Substitutions in a minibinder against a universal stress protein

The starting design is a 73-residue minibinder that rests its first helix, its first strand and the adjoining loops against a universal stress protein from Miltoncostaea. All structures here are computed models of the two proteins together, and all outcomes are predicted from them, not measured.

Target sequence: MGAFRHVACCIDASRSGGAALEEARGLSDAVGGRLSLVHAGPYTLTFEEVDGRRVPVREDLNAAARDWLRRRAGEIPGAEPVFLQGERGPAACAWAEEAGADLIVVGAGSGRLPGLVPGGFVHHLLEHAPCPVLVVRPRVRGGAAPSPAGGVAGR

Starting design: MTEKLIEQFEELLSLLSERHDDPSELKIVLSKTLLGKIKPEDLPFSLPYDEEDGEYYIYYNGKEFIVVVEFDD

Structure prediction before any mutation:
């Protein structure tokens, strides 16, 4: 079995990735592969005083985000937390190539076509992902029927 | 060259077909970078050669999938 030896699930704090994580977990389990939970956070500029002058220093102030990612991964046996510094799209693609991820799984927000938001995370995946990307919609909870009022109702 | 990628893609479609009654609830993205490594005729479905980037519906093993692609324009 060559496929999906390394599944990467990209999660961020602004989206509930429960359905995406469930799918990534199911796929990696089906083939006995590795699962990485991937999250990106920015560098933060701070300042130090040196000889009376303020000198900019690049700091990693993502401790809470790293702790959150570690806890999420800890809930899943064998899952590996991966924290990346930088912009989400470029960082995830570069990491996936170097780490040999062969599937990237992400959650969908609004359900828009991926190519409609230039410069966004999904657009970057469309341009540069080194492997297939699976986009998973959040599930409808509460047992209510999904809204059948799709289609041409006034957007 | 790219038979490994095609086999991986077909395995993905098969696994999703087994896991989902309606796999069109998911979207499979094939990036411009990835498509540059694959001959379109080797895919298990047809892609339009003159279409813009976007979503395409395909059938595999009797189920409908949504594939999102970006072409060089």
């Amino acid at each position: 079995m060559g496929a999906f030896r390394h599944v990467a699930c990209c999660i961020d704090a602004s989206r509930s990735g429960g359905a995406a994580l469930e799918e990534a977990r199911g796929l990696s389990d089906a083939v006995g592969g590795r699962l990485s939970l991937v999250h990106a956070g920015p560098y933060t500029l701070t300042f130090e005083e040196v000889d009376g002058r303020r000198v900019p220093v690049r700091e990693d102030l993502n401790a809470a985000a790293r702790d959150w990612l570690r806890r999420r991964a800890g809930e899943i046996p064998g899952a590996e937390p991966v924290f990346l510094q930088g912009e989400r799209g470029p960082a995830a693609c570069a990491w996936a190539e170097e780490a040999g991820a062969d599937l990237i799984v992400v959650g969908a927000g609004s359900g828009r076509l991926p190519g409609l938001v230039p410069g966004g995370f999904v657009h970057h995946l469309l341009e540069h992902a080194p492997c297939p990307v699976l986009v998973v919609r959040p599930r409808v909870r509460g047992g209510a029927a999904p809204s059948p009022a799709g289609g041409v109702a006034g957007r | 060259m790219t038979e490994k990628l095609i086999e991986q893609f077909e395995e993905l479609l098969s696994l999703l077909s087994e896991r989902h009654d309606d796999p069109s609830e998911l979207k499979i993205v094939l990036s411009k970078t990835l498509l540059g490594k694959i001959k379109p005729e080797d895919l298990p479905f047809s892609l339009p050669y003159d279409e813009e980037d976007g979503e395409y519906y395909i059938y595999y093993n009797g189920k409908e999938f949504i594939v999102v692609v970006e072409f060089d324009d």

On the binder's helix, Leu12, Leu15 and Leu16 cover a hydrophobic patch formed by target Phe4, Leu27, Leu103 and Leu134, while binder Arg19 and His20 meet target Glu23. Along the strand, binder Lys27 and Val29 form backbone hydrogen bonds with target Val135 and Val133. The following loop, binder Ser31 to Leu34, runs beside target Leu126 to Pro132.

Each design is made from, and compared with, the best one so far, called the template. The starting design is the first template.

1. What do T33M, in the loop after the first strand, and E70K, in the third strand, do together? Prediction: The pair is computed to be favorable and enters the template. Binder Met33 gives up threonine's hydrogen bond to the backbone of target Glu127, but keeps the bond between their backbones and reaches target Pro130. Binder Glu70 sits near the like charge of target Glu127, whereas Lys70 forms a salt bridge with it and touches target Leu126. Turning repulsion into attraction plausibly helps, though neither substitution is tested alone.

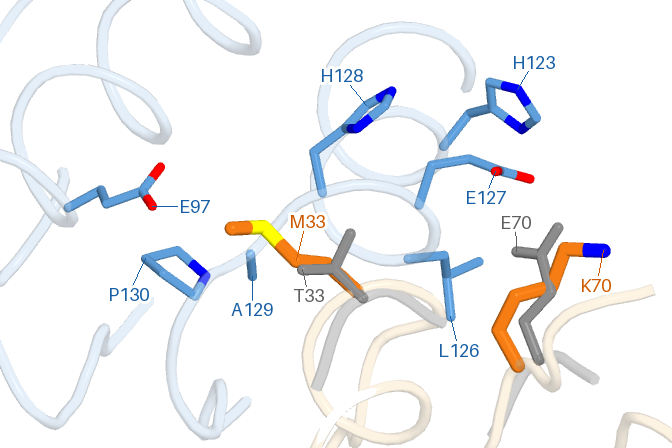
T33M and E70K, with old side chains in gray, new ones in orange, and target residues including Leu126, Glu127, His128 and Pro130 in blue. The close-ups each come from a single predicted structure, whose polar contacts are dashed; the text goes by what most predictions agree on, which may be fewer bonds.

2. How does the binder respond to L26R and V29A in the first strand, with K37H in a loop? Prediction: Predicted affinity falls sharply, and the template stays. In the template, binder Leu26 lies against target Leu134 and Val136, and binder Val29 against target Leu126 and Val133; binder Lys37 has no lasting contact. The new design cannot be placed reliably. Adding charge and removing bulk along this hydrophobic stretch are both likely liabilities.

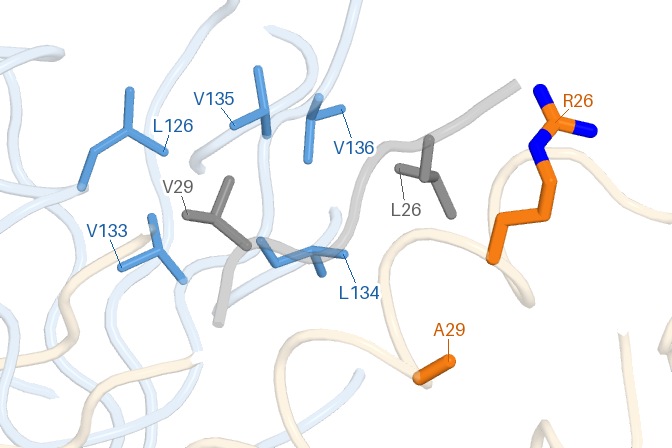
L26R and V29A overlaid on the template's pose, beside target Leu126, Val133, Leu134 and Val136.

3. What follows from exchanging interface leucines for other hydrophobic residues, through L12W, L30F and L34M? Prediction: The set is computed to be unfavorable and is dropped. Binder Trp12 keeps target Phe4 but trades Leu103 for Pro132. Binder Phe30 only grazes that proline, on which leucine rests, while binder Met34 adds contact with target Pro130. The aromatic rings may fit this surface less well than leucine does.

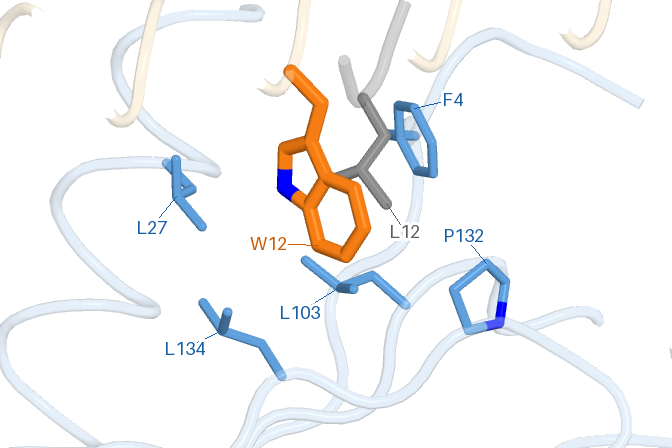
L12W among target Phe4, Leu27, Leu103, Pro132 and Leu134.

4. Where do L15Q in the helix, K32R in the loop and V68E in the third strand lead? Prediction: This design is computed to be strongly unfavorable, so the template stands. No dependable pose emerges. In the template, binder Leu15 covers target Phe4 and Leu27, binder Lys32 pairs with target Glu127, and binder Val68 brushes target Leu126. Arginine preserves the charge, so the polar groups introduced beside hydrophobic residues are the likelier cause.

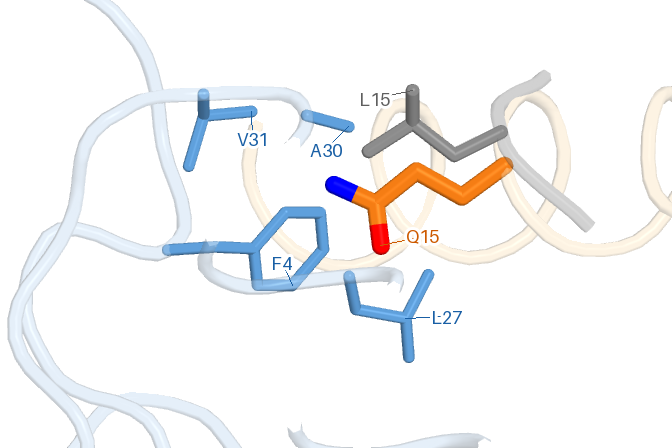
L15Q overlaid on the template's pose, with target Phe4, Leu27, Ala30 and Val31.

5. What is the effect of E11K in the helix, E25H just before the first strand, and Y57F in the second strand? Prediction: Predicted affinity rises, and all three are carried forward. Binder Lys11 stays against target Ala3 and Phe4, without glutamate's hydrogen bond. Binder His25 keeps a backbone link to target Arg137, now lies against it and Arg139, and hydrogen-bonds to the latter. Binder Asp22 also engages target Arg139, and binder Leu15 reaches target Val31. Binder residue 57 stays off the interface. The closer fit around the arginines is a plausible contributor.

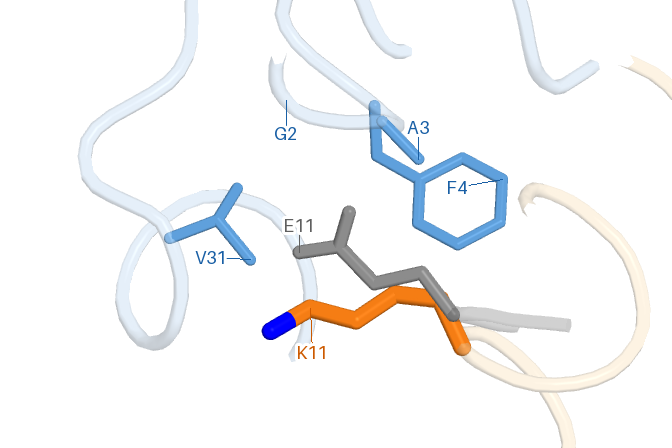
E11K beside target Ala3, Phe4 and Val31.

6. How do L34I in the loop, Y59I in the second strand and K70P in the third fare? Prediction: Predicted affinity is about unchanged, and the template is retained. Binder Ile34 keeps target Cys131 and Pro132 and adds Pro130, while binder residue 59 has no regular partner either way. Binder Pro70 loses the salt bridge to target Glu127 but still touches Leu126, now joined by binder Val68. Either the bridge matters little or the added packing offsets its loss.

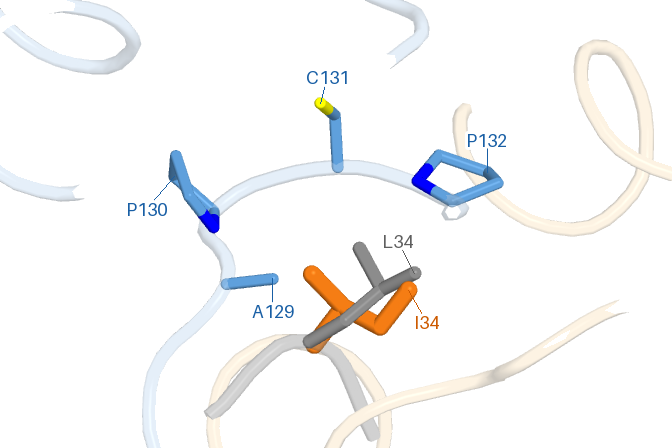
L34I next to target Pro130, Cys131 and Pro132.

7. What if K70P comes instead with the loop substitutions H25N and M33T? Prediction: Predicted affinity falls, and none is kept. Binder Asn25 stays against both target arginines but hydrogen-bonds to the Arg137 backbone instead of Arg139. Binder Thr33 regains its bond to the backbone of target Glu127 and leaves Pro130, and binder Pro70 again lacks the salt bridge. Several small losses may be adding up.

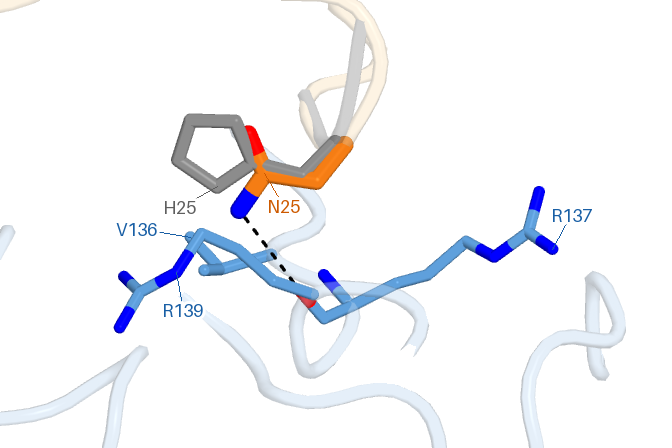
H25N with target Val136, Arg137 and Arg139.

8. What comes of Q8M in the helix, K27F in the first strand and M33R in the loop? Prediction: The combination is computed to be roughly neutral, leaving the template in place. Binder Met8 settles on target Phe4 and Pro132, which glutamine only skims. Binder Phe27 adds packing against target Leu113, Pro114 and Arg137, and binder Arg33 leaves target Pro130 while forming a salt bridge with Glu97. The richer contacts do not explain the flat result.

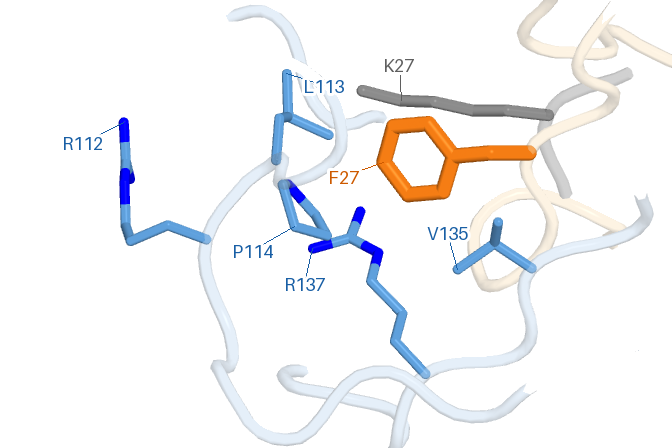
K27F near target Leu113, Pro114, Val135 and Arg137.

9. How does the design behave with the strand substitutions K27E and K70R? Prediction: The pair is computed to be unfavorable and is set aside. Binder Glu27 keeps the backbone bond to target Val135 and gains a salt bridge with Arg137. Binder Arg70, like lysine, touches target Leu126 and pairs with Glu127. Nothing in these contacts accounts for the decline, a reminder that a new salt bridge guarantees no gain.

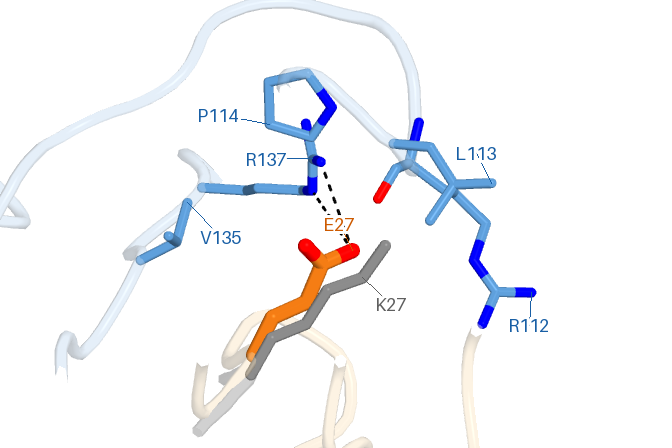
K27E beside target Leu113, Val135 and Arg137.

10. What happens with V29I in the first strand and H20E and L34I in the flanking loops? Prediction: Predicted affinity falls steeply, and the template stays. The binder shifts, and its Glu20 lacks histidine's hydrogen bond to target Glu23. Binder Ile29 touches target Val135 instead of Leu126 and Val133, losing its backbone pairing. Binder Ile34 comes away, and the hydrogen bonds to target Arg139 vanish. Since design 6 tolerates L34I, suspicion falls on charge repulsion at binder position 20 or extra bulk at 29.

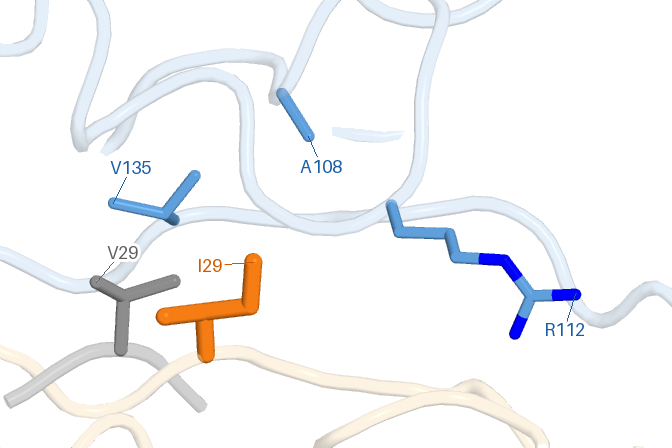
V29I with the template overlaid on the new pose, near target Ala108, Arg112 and Val135.

11. What do L26A and K27E in the first strand, plus E55N in a loop, bring? Prediction: They are computed to be unfavorable and are not adopted. Binder Ala26 reaches target Leu134 but no longer Val136, and binder Leu16 slips from target Leu27 toward Glu23. Binder Glu27 touches target Leu113 without forming a salt bridge, and binder Asn55 loses a faint contact with target Arg112. Thinner hydrophobic packing is a reasonable explanation, although K27E may share the cost.

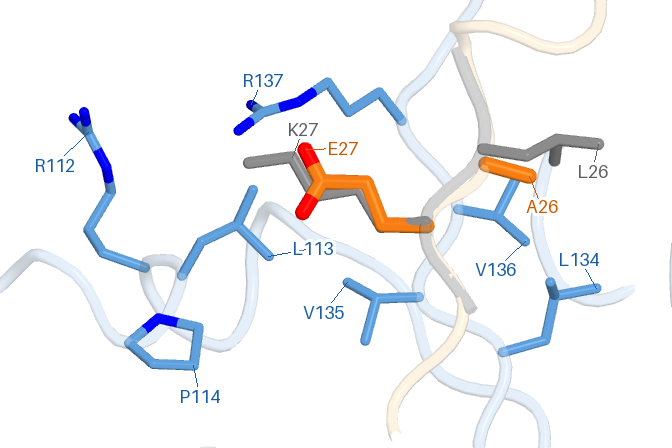
L26A and K27E with target Leu113, Leu134, Val135 and Val136.

12. Where do the loop substitutions M1S, K32R and D53R take the design? Prediction: Predicted affinity rises, making this the new template. Binder Arg32 repeats lysine's backbone bond to target Leu126 and its salt bridge with Glu127. Binder residues 1 and 53 have no stable contact before or after, and binder Arg19 picks up packing against target Leu27. Such similar contacts leave the gain largely unexplained, but K32R now seems unlikely to be the main trouble in design 4.

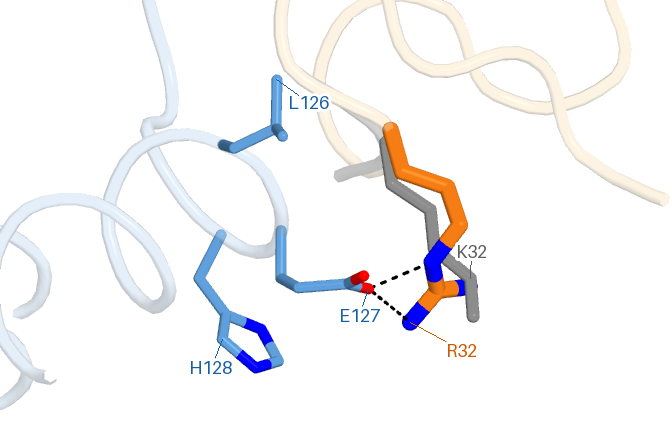
K32R alongside target Leu126, Glu127 and His128.

13. How do H20N, just past the helix, and K27L, in the first strand, play out? Prediction: The pair is computed to be highly unfavorable and is discarded. The design has no trustworthy pose to inspect. In the template, binder His20 lies against target Glu23 and hydrogen-bonds to it, whereas binder Lys27 holds target Val135 through its backbone. Design 8 tolerates a hydrophobic residue at binder position 27, so losing the histidine is the stronger suspect.

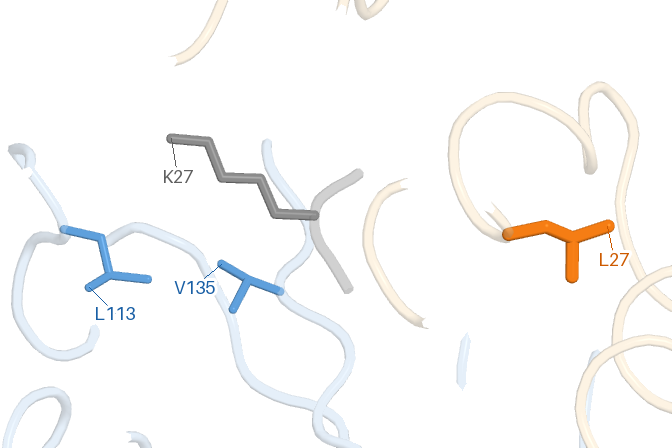
K27L overlaid on the template's pose, by target Leu113 and Val135.

14. What results from I28A in the first strand with S31A and L34F in the next loop? Prediction: Predicted affinity falls a long way, and the template holds. Binder Ala31 lacks the hydroxyl that bonds to the backbone of target Ala129, and binder Phe34 leaves leucine's place on target Cys131 and Pro132. Binder residue 28 remains in marginal contact. The pose moves, with binder Leu30 losing target Pro132 and binder Arg32 losing its backbone bond. The loop may depend on serine's bond, on a snug fit at position 34, or on both.

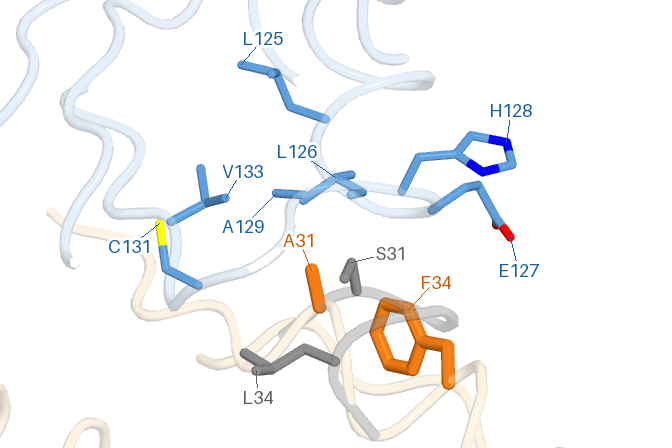
S31A and L34F with target Leu126, Ala129, Cys131 and Val133.

15. What do H25N and M33T do when joined by Y59D in the second strand? Prediction: Predicted affinity stays about level, and the template is unchanged. Binder Asn25 hydrogen-bonds to target Arg139, as histidine does, and also to the Arg137 backbone. Binder Thr33 keeps target His128 and adds a bond to the Glu127 backbone, while binder residue 59 remains away from the target. Unlike design 7, this one keeps binder Lys70 and the bond to target Arg139, which may explain the difference, though the templates also differ.

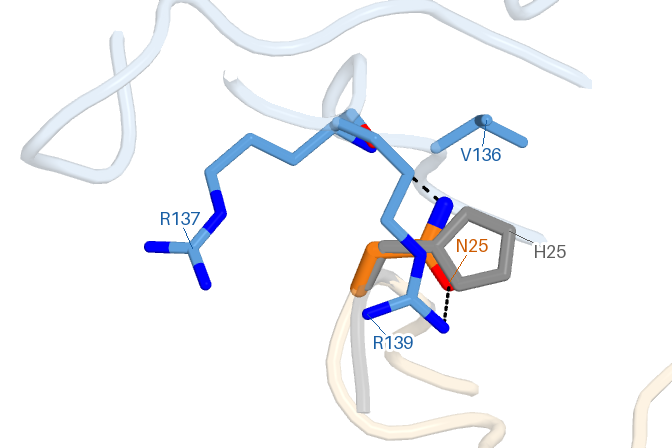
H25N beside target Val136, Arg137 and Arg139.

16. How does the interface take K11W and L16W in the helix with V29K in the first strand? Prediction: The set is computed to be strongly unfavorable and goes no further. Its placement on the target is uncertain. In the template, binder Lys11 lies on target Ala3 and Phe4, binder Leu16 on target Leu27 and Leu134, and binder Val29 on target Leu126 and Val133. Tryptophan could crowd the helix face, and lysine would bring charge into a hydrophobic site.

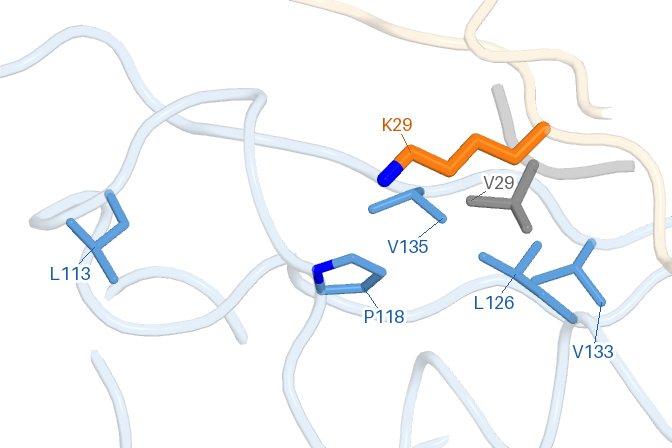
V29K overlaid on the template's pose, among target Leu113, Leu126, Val133 and Val135.

17. What does K27E do in the company of G36R in a loop and Y59I in the second strand? Prediction: The design is computed to be about neutral, so the template remains. Binder Glu27 adds a salt bridge with target Arg137 to its backbone bond, and binder residues 36 and 59 make no persistent contact. Binder Val68 gains target Leu126 as binder Arg19 loses target Leu27. Once more, the extra bridge comes with no predicted benefit.

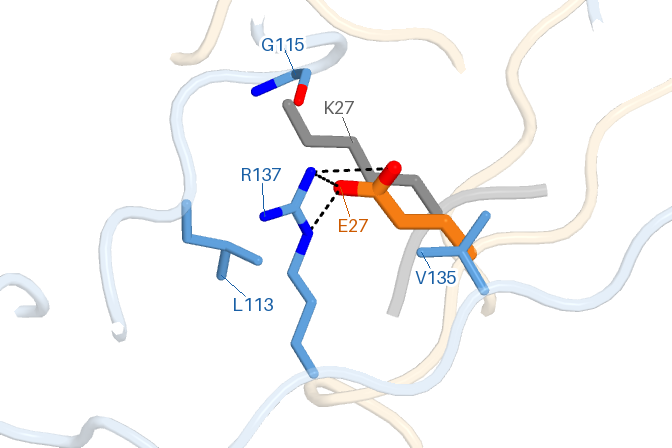
K27E near target Leu113, Gly115, Val135 and Arg137.

18. What is the outcome of R19Q in the helix with K27R and V29F in the first strand? Prediction: Predicted affinity falls markedly, and the template is kept. Binder Gln19 exchanges the salt bridge with target Glu23 for a hydrogen bond to the Gly26 backbone, and binder Arg27 approaches the like charge of target Arg137. Binder Phe29 retains valine's contacts, though binder Met33 loses target His128. Poorer charge pairing is a likely factor, but a cost from the larger ring cannot be excluded.

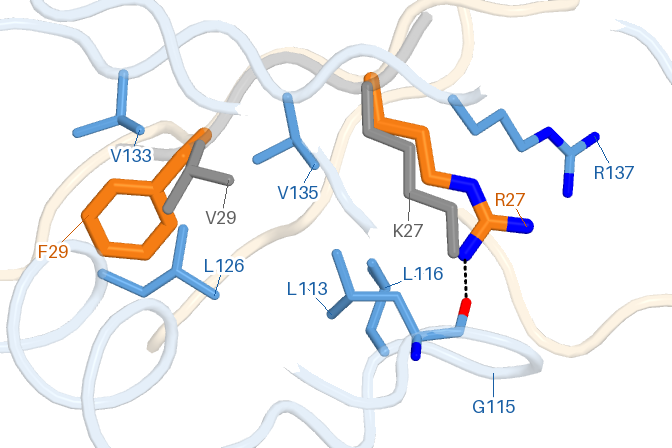
K27R and V29F with target Leu126, Val133, Val135 and Arg137.

The best design overall is design 12, which carries M1S, E11K, E25H, K32R, T33M, D53R, Y57F and E70K. Its predicted affinity is far above that of the start, and its interface is modelled with confidence.

Final design: STEKLIEQFEKLLSLLSERHDDPSHLKIVLSRMLLGKIKPEDLPFSLPYDEERGEYFIYYNGKEFIVVVKFDD

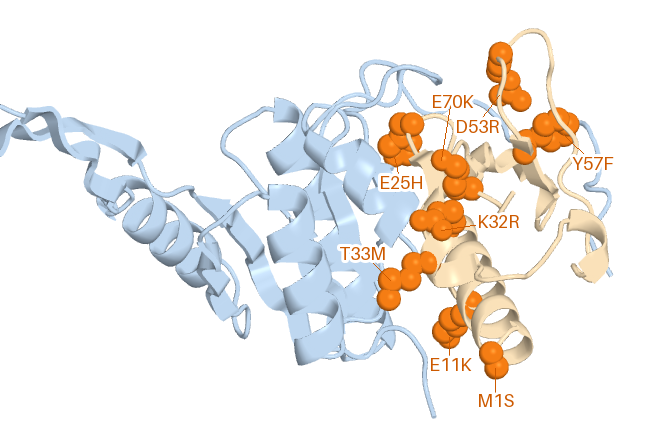
The whole final complex, with the target in pale blue, the binder in pale orange and side chains that differ from the start as orange spheres.

Because every design combines substitutions, the needs of single positions are inferences. The predictions favor leucines at binder positions 12, 15, 16 and 26, covering target Phe4, Leu27, Leu103, Leu134 and Val136. They favor a strand paired with target Val133 and Val135, with a compact valine at binder position 29; every design replacing it fares far worse. Beyond it, they favor binder Ser31 bonded to the backbone of target Ala129, and aliphatic side chains at binder positions 30 and 34 around target Pro132.

At the edges, the predictions favor binder Arg19 and His20 facing target Glu23, positive residues at binder positions 32 and 70 near target Glu127, and histidine or perhaps asparagine at binder position 25 beside target Arg137 and Arg139. Binder positions 27 and 33 bond through their backbones and accept some variety. The changes to avoid, on these predictions, are charged, polar, undersized or bulky aromatic residues at the central hydrophobic positions, and like charges beside target Glu23, Glu127 or Arg137.